Mutations at the interface between a nanobody and a bacterial OsmC family protein

The target was a bacterial OsmC family protein with the sequence: MSLAEVTFPGGKKVDVDIKGLKVKTDQPKLSGGDGTAPSPFDLFFASIASCSGFYALSFCQSKGIETEGLKVSLDVDKDEEKGLISKINIEVTLPEQFPDKYKDAILRSIDLCTVKKNILNAPDFNLELK

The starting binder was a 117-residue nanobody (VHH): QVQLVESGGGLVQPGGSLRLSCAASRSNILLFDVGWYRQAPGKERESVASHTWLGELNYADSVKGRFTISRDNAKNTVYLQMNSLKPEDTAVYYCTTESISSRELSWGQGTQVTVSS

Computed backbone of the complex, before any changes:
């Protein structure tokens, strides 16, 4: 039983069925796609951003803090020589009435993001033909 | 919105070379995919070459081994070196960019390349 299975609906599109839910991907136009959906690499960023957002949301809910005005955004720095991401920047905008006493605690909670943890402790990859 | 201006087009004999330049302004291109398209008379605009923000290169089969895309992020400029030119390469060449944060393409005005004896 696979965690995720892919299908190929045409062009550069690759759809993923994961736990009965469908995730669409495409490629940007400059990479030969139609630009109709995030690329696989966009989903890498989306997983980090949404995981960080979930920890921020969960923190606020656990303390009874209203989430209006809560924002989490992601940008990156690049290592041009290696052609790799050198830094992932997570910025958190707190609700106006967010208690000062919790500012360090919410950042520590966001830092526990399980997606980040599995990036920092990278799994082994195994590739097989069947 | 990034602004793109192409230069370097012209008339060249078969087997000759041209270097196209695309100067970008109003934004740096460090986090952009960049590329070149071309449109010959009576044909649809087609991709020629692209250079992703992470350094991946793509070429149309018709130009592989003859054309080289490059960029200089410090000069905010994209290049297309075209060698061994053929009459079939005659077209208007367009520089284009795509920000990693947007799916919207920006286009230059185009530069004419004519390959004829």

The site had two main parts. A target loop presented Leu30 to binder Asp33, Ser50 and Leu105, and Gly35 to binder Arg103. A hydrophobic patch of target Phe41, Phe45, Val76, Leu84 and Ile85 received Trp53 and Leu54 of the binder's CDR2, with target Lys78 and Glu80 offering hydrogen bonds nearby. Residues are numbered sequentially along each chain, not by an antibody scheme. All structures and outcomes here came from computational prediction, and real binding may differ.

The first design put phenylalanine in place of binder Leu54 and tyrosine in place of Glu98, and it greatly underperformed the starting binder in silico. Leu54 had rested against target Phe41 and Leu84, while Glu98, in CDR3, grazed target Pro28, Lys29 and Leu30. The variant could not be placed reliably, so crowding by the rings was only a possible cause. Neither mutation was kept.

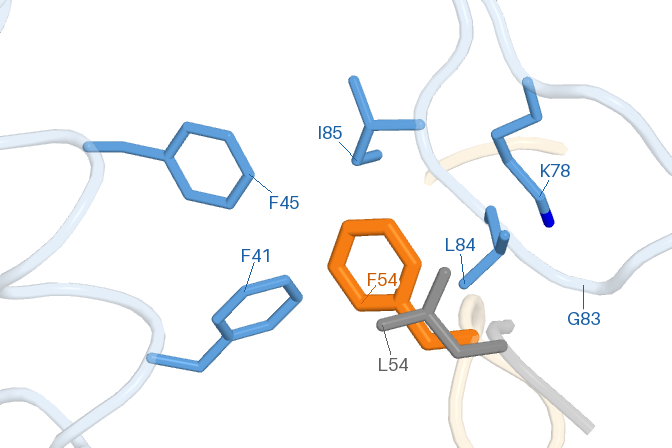
Phenylalanine (orange) in place of binder Leu54 (gray), with target residues including Phe41, Phe45 and Leu84 (blue). In every panel, a dashed line is a polar contact in that particular model; the text counts only contacts that most of the models share.

Threonine in place of binder Leu31, in CDR1, was computed to be unfavorable and was dropped. The leucine had made only glancing contact with target Val76, and the variant had no dependable binding geometry. A shorter, more polar side chain may have covered this edge of the patch less well.

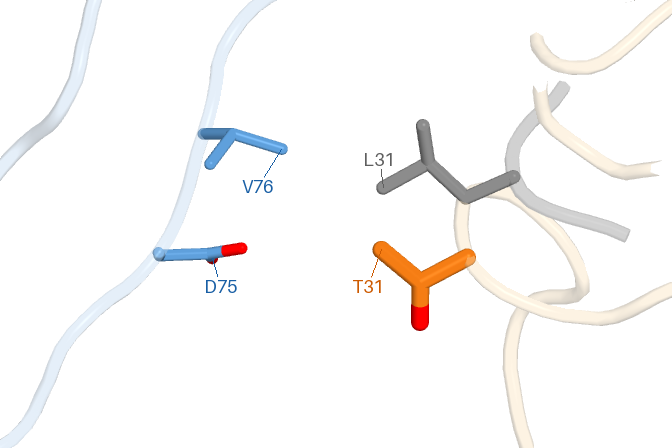
Threonine in place of binder Leu31, with target Asp75 and Val76.

With phenylalanine in place of binder Leu105, in CDR3, the modelled interaction got weaker. Leucine had packed against target Leu30, and a rigid ring perhaps fitted there less well, although the new complex was too uncertain to show it. The starting binder remained the running best.

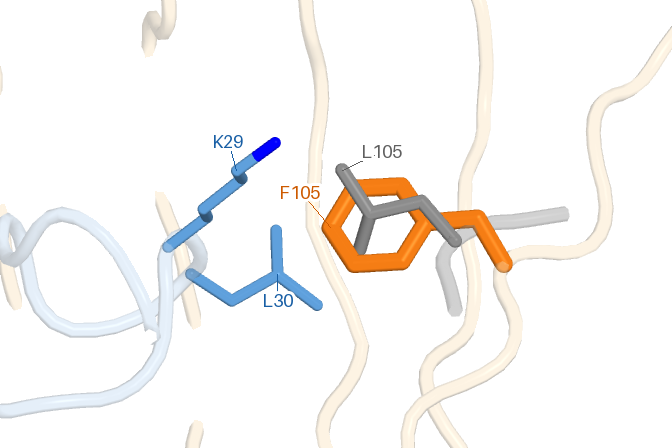
Phenylalanine in place of binder Leu105, with target Lys29 and Leu30.

A design with serine in place of binder Leu30 and alanine in place of Ser99 outperformed the starting binder in silico and became the running best. The CDR1 leucine had lain against charged target Glu80, whereas serine hydrogen-bonded to it and, through its backbone, to target Lys78. Position 99, in CDR3, made no persistent contact before or after. The better polar match was a plausible cause, but neither mutation was tested alone.

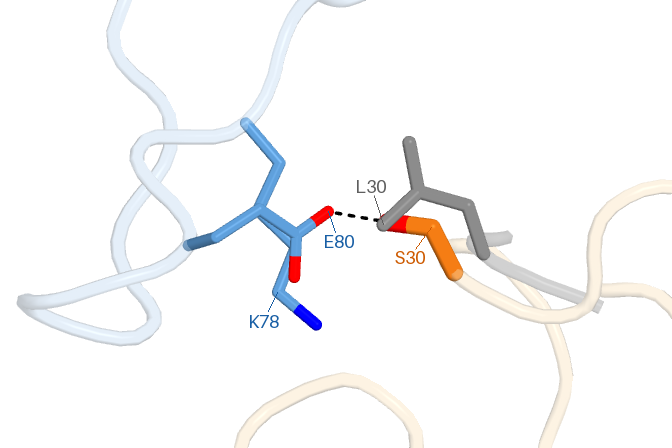
Serine in place of binder Leu30, with target Lys78 and Glu80.

Isoleucine in place of binder Val34, together with lysine in place of Arg103, was expected to hurt severely and was not retained. Val34, in CDR1, had just reached target Leu30, and Arg103, in CDR3, had hydrogen-bonded to the backbone of target Gly35. No reliable complex emerged, and the two effects could not be separated.

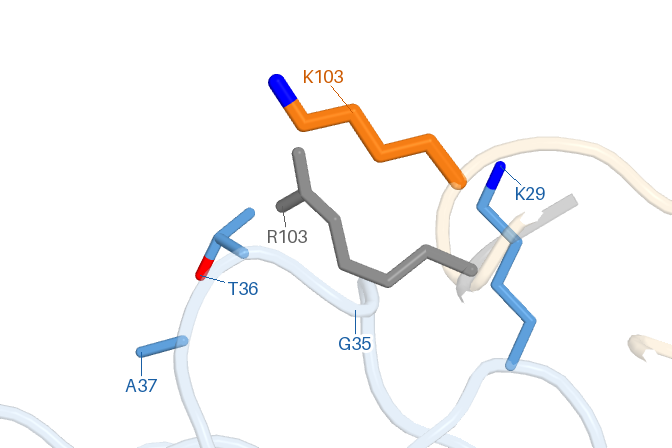
Lysine in place of binder Arg103, overlaid on the earlier design's pose, with target Lys29, Gly35, Thr36 and Ala37.

Proline in place of binder Arg103 performed about as well as the running best in silico. The hydrogen bond to target Gly35 disappeared, and proline formed no lasting contact of its own, which suggested that the bond contributed little. Arginine stayed.

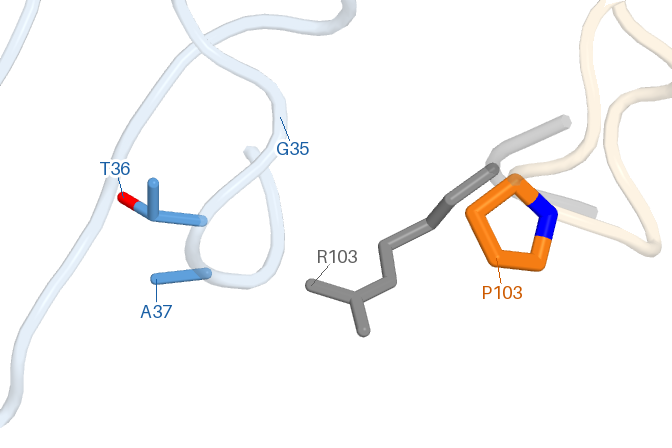
Proline in place of binder Arg103, with target Gly35, Thr36 and Ala37.

Histidine in place of binder Leu105 underperformed in silico and was discarded. Unlike leucine, it did not stay in contact with target Leu30. Taken with the phenylalanine result, this suggested that an aliphatic side chain suited the target's leucine better than a ring did.

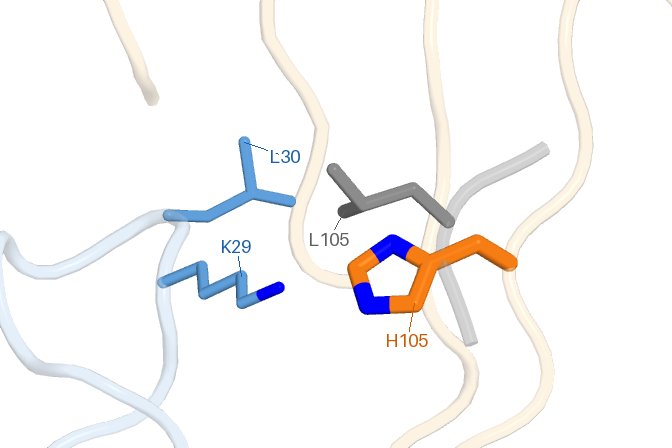
Histidine in place of binder Leu105, with target Lys29 and Leu30.

The next design placed aspartate in place of binder Leu31 and was computed to be unfavorable, so leucine was kept. In the running best, leucine lay against target Lys78, but aspartate made no steady contact despite its complementary charge. Binder Leu54 gained contact with target Lys78 and Ile85, while binder Ser30 lost its bond to Glu80 and binder Trp53 lost contact with Phe45. As with threonine, removing nonpolar surface seemed to be costly here.

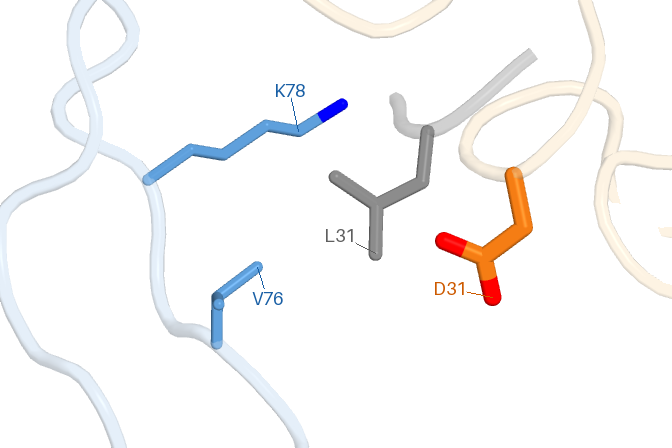
Aspartate in place of binder Leu31, with target Val76 and Lys78.

Proline in place of binder Asp33, in CDR1, made the modelled interaction much weaker and was rejected. Aspartate had sat against target Leu30, and the variant found no well-defined position on the target. Proline restricts the backbone and lacks an amide hydrogen, so it may have distorted this segment.

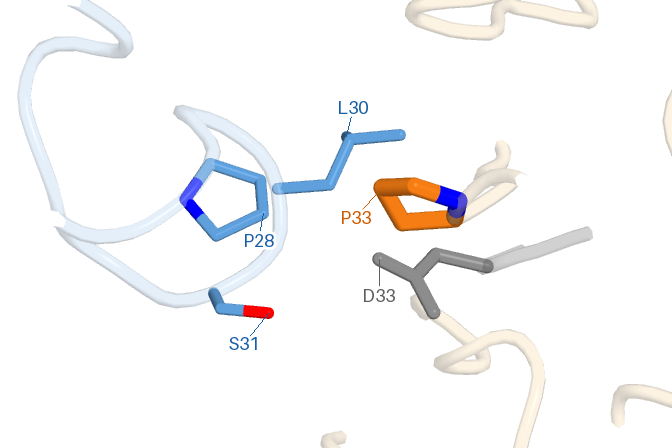
Proline in place of binder Asp33, with target Pro28, Leu30 and Ser31.

Lysine in place of binder Ser30 was expected to hurt greatly. Serine had hydrogen-bonded to target Lys78 and Glu80, whereas the variant's contacts could not be assigned with confidence. Lysine might have paired with Glu80, but its length, or repulsion from Lys78, possibly outweighed that attraction. Serine was carried forward.

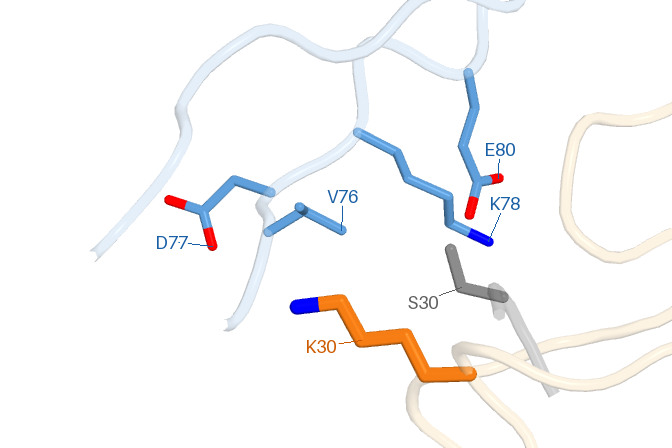
Lysine in place of binder Ser30, with target Val76, Asp77, Lys78 and Glu80.

Phenylalanine in place of binder Leu54, this time alone, underperformed by a wide margin in silico and was set aside. The ring met target Phe41 as leucine had, and binder Arg103 gained packing against target Gly35, but binder Ser30 lost its hydrogen bond to target Glu80. The added bulk may have shifted the way the nanobody sat on the target.

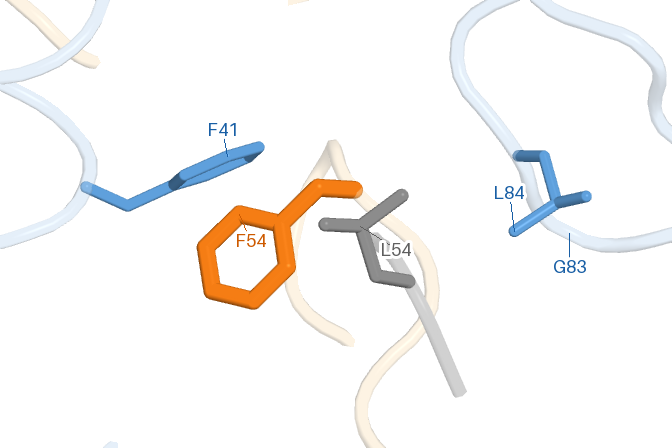
Phenylalanine in place of binder Leu54, with target Phe41, Gly83 and Leu84.

With leucine in place of binder Asn58, in CDR2, the modelled interaction got stronger, and this design became the running best. Asparagine had only brushed target Leu30 and Ser31, whereas leucine settled against Ser31. A nonpolar side chain of similar size probably covered this loop without the cost of burying an amide.

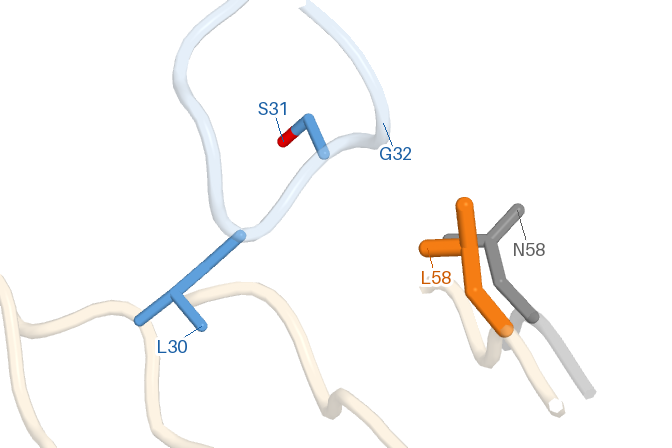
Leucine in place of binder Asn58, with target Leu30, Ser31 and Gly32.

Threonine in place of binder Val34 and valine in place of Thr97, in CDR3, were together computed to be highly unfavorable, and neither was kept. Both positions remained in marginal contact with target Leu30, but the bond between binder Ser30 and target Glu80 was lost. These mutations altered polarity while nearly preserving shape, so one or both may have disturbed the nanobody's own packing.

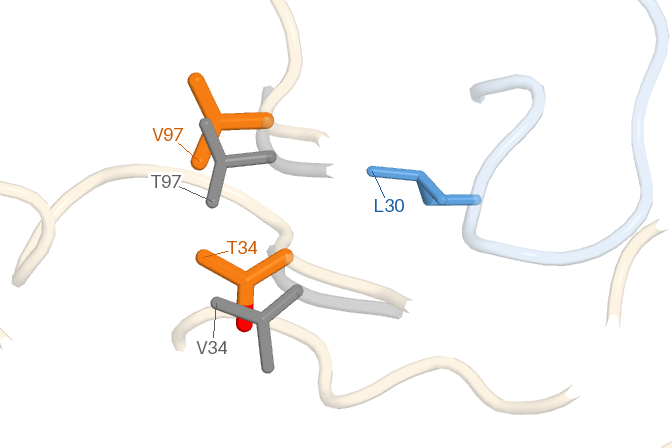
Threonine in place of binder Val34 and valine in place of Thr97, with target Leu30.

Isoleucine in place of binder Val34, now on its own, underperformed the running best in silico and was dropped. Either side chain only skimmed target Leu30, so the contacts did not explain the result. It did suggest that isoleucine had contributed to the earlier loss when paired with Lys103.

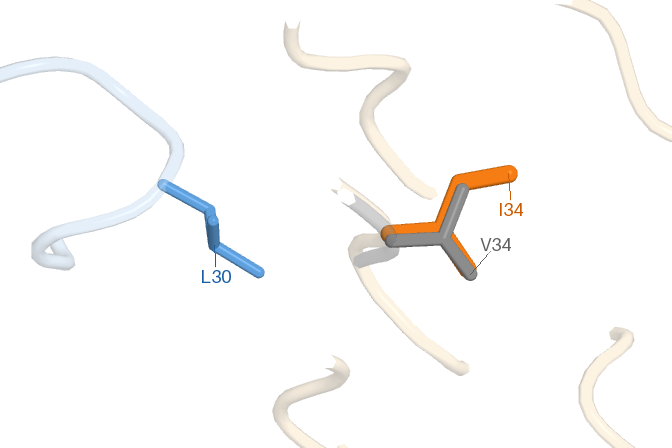
Isoleucine in place of binder Val34, with target Leu30.

Methionine in place of binder Arg103 left the modelled interaction essentially unchanged. Arginine by then made only slight contact with target Gly35, whereas methionine packed against Gly35 and Ala37. Binder Glu98 also gained contact with target Pro28 and a hydrogen bond to the backbone of target Leu30. These additions brought no clear predicted benefit, and arginine remained.

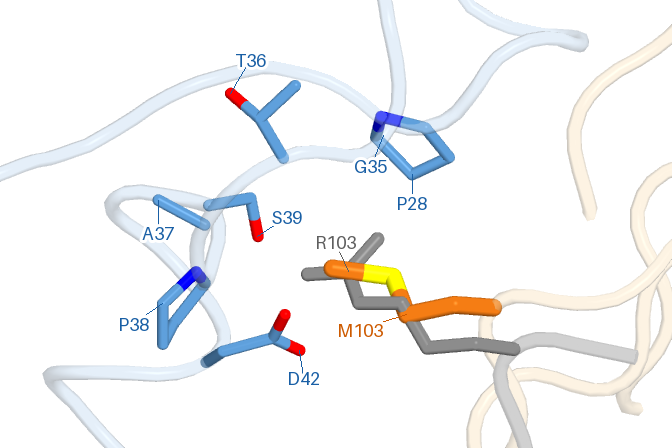
Methionine in place of binder Arg103, with target residues including Pro28, Gly35 and Ala37.

Asparagine in place of binder Asp33 was expected to help and was adopted into the running best. Contact with target Leu30 was preserved, while binder Thr52 came to rest against target Ser31 and binder Glu98 formed hydrogen bonds to the backbone of target Lys29 and Leu30. Removing a charge while keeping the shape may have eased burial beside the target's leucine and reduced repulsion from Glu98.

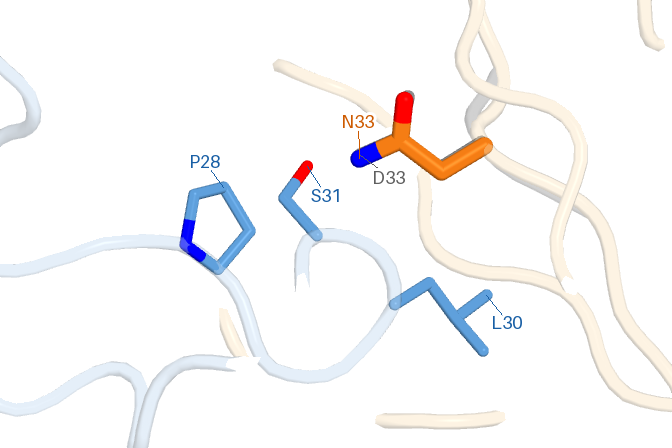
Asparagine in place of binder Asp33, with target Pro28, Leu30 and Ser31.

A design with methionine in place of binder Asn33 and tyrosine in place of Leu54 greatly underperformed in silico and was discarded. Methionine reached target Pro28 as well as Leu30, and tyrosine kept the contact with target Phe41. However, binder Trp53 lost contact with target Phe45, as did binder Thr96 with target Leu30. The outcome resembled that of phenylalanine at position 54, although methionine could have shared responsibility.

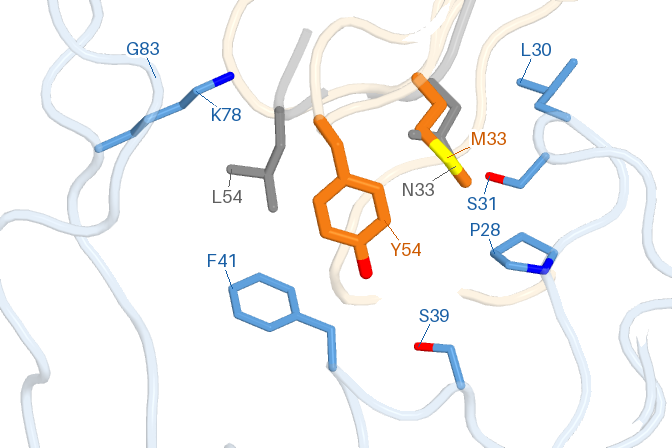
Methionine in place of binder Asn33 and tyrosine in place of Leu54, with target residues including Pro28, Leu30 and Phe41.

Glycine in place of binder Val34 was computed to be unfavorable, and valine stayed. Contact with target Leu30 was faint before and after and offered no explanation. Since both a larger and a smaller residue fared worse, valine probably helped to shape the binder itself.

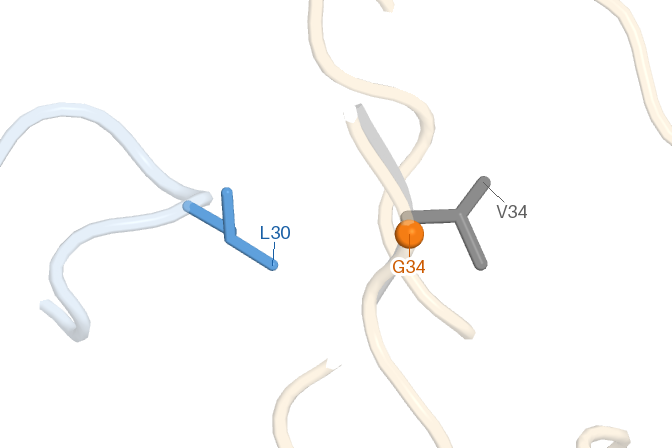
Glycine in place of binder Val34, with target Leu30.

The best design overall carried Ser30, Asn33, Leu58 and Ala99, and it far outperformed the starting binder in silico, with a confidently predicted interface. Its sequence was: QVQLVESGGGLVQPGGSLRLSCAASRSNISLFNVGWYRQAPGKERESVASHTWLGELLYADSVKGRFTISRDNAKNTVYLQMNSLKPEDTAVYYCTTEAISSRELSWGQGTQVTVSS

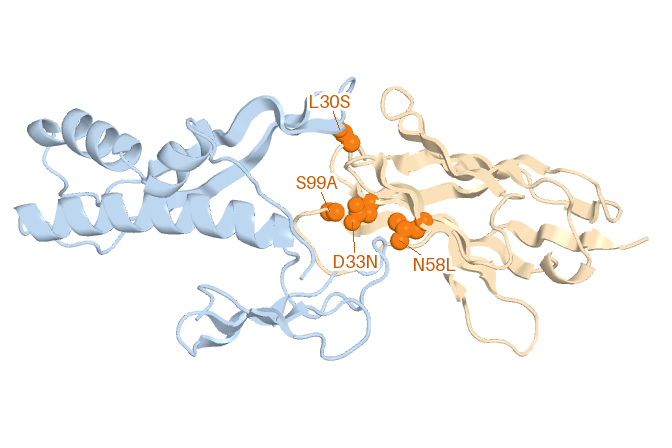
The whole final complex, with the target in pale blue, the binder in pale orange and side chains that differ from the start as orange spheres.

Overall, the predictions favored a binder that enclosed the target's Leu30 loop. Binder Asn33, Ser50, Thr96, Glu98 and Leu105 surrounded that leucine, Ser50 and Glu98 hydrogen-bonded to the loop's backbone, and Thr52 and Leu58 covered target Ser31. The preferred side chains were a neutral amide at binder position 33 and leucine at 58 and 105.

At the hydrophobic patch, binder Trp53, which was never varied, contacted target Phe41, Phe45, Val76, Lys78 and Ile85. The predictions favored leucine at binder positions 54 and 31, against target Phe41 and Lys78 respectively. Target Glu80 appeared to suit compact hydrogen-bond donors, supplied by binder Ser30 and framework Asn73.

The predictions argued against aromatic rings at binder positions 54 and 105, short polar residues at 31, lysine at 30, proline at 33 and replacement of Val34. Position 103 tolerated proline and methionine, but neither was expected to improve binding.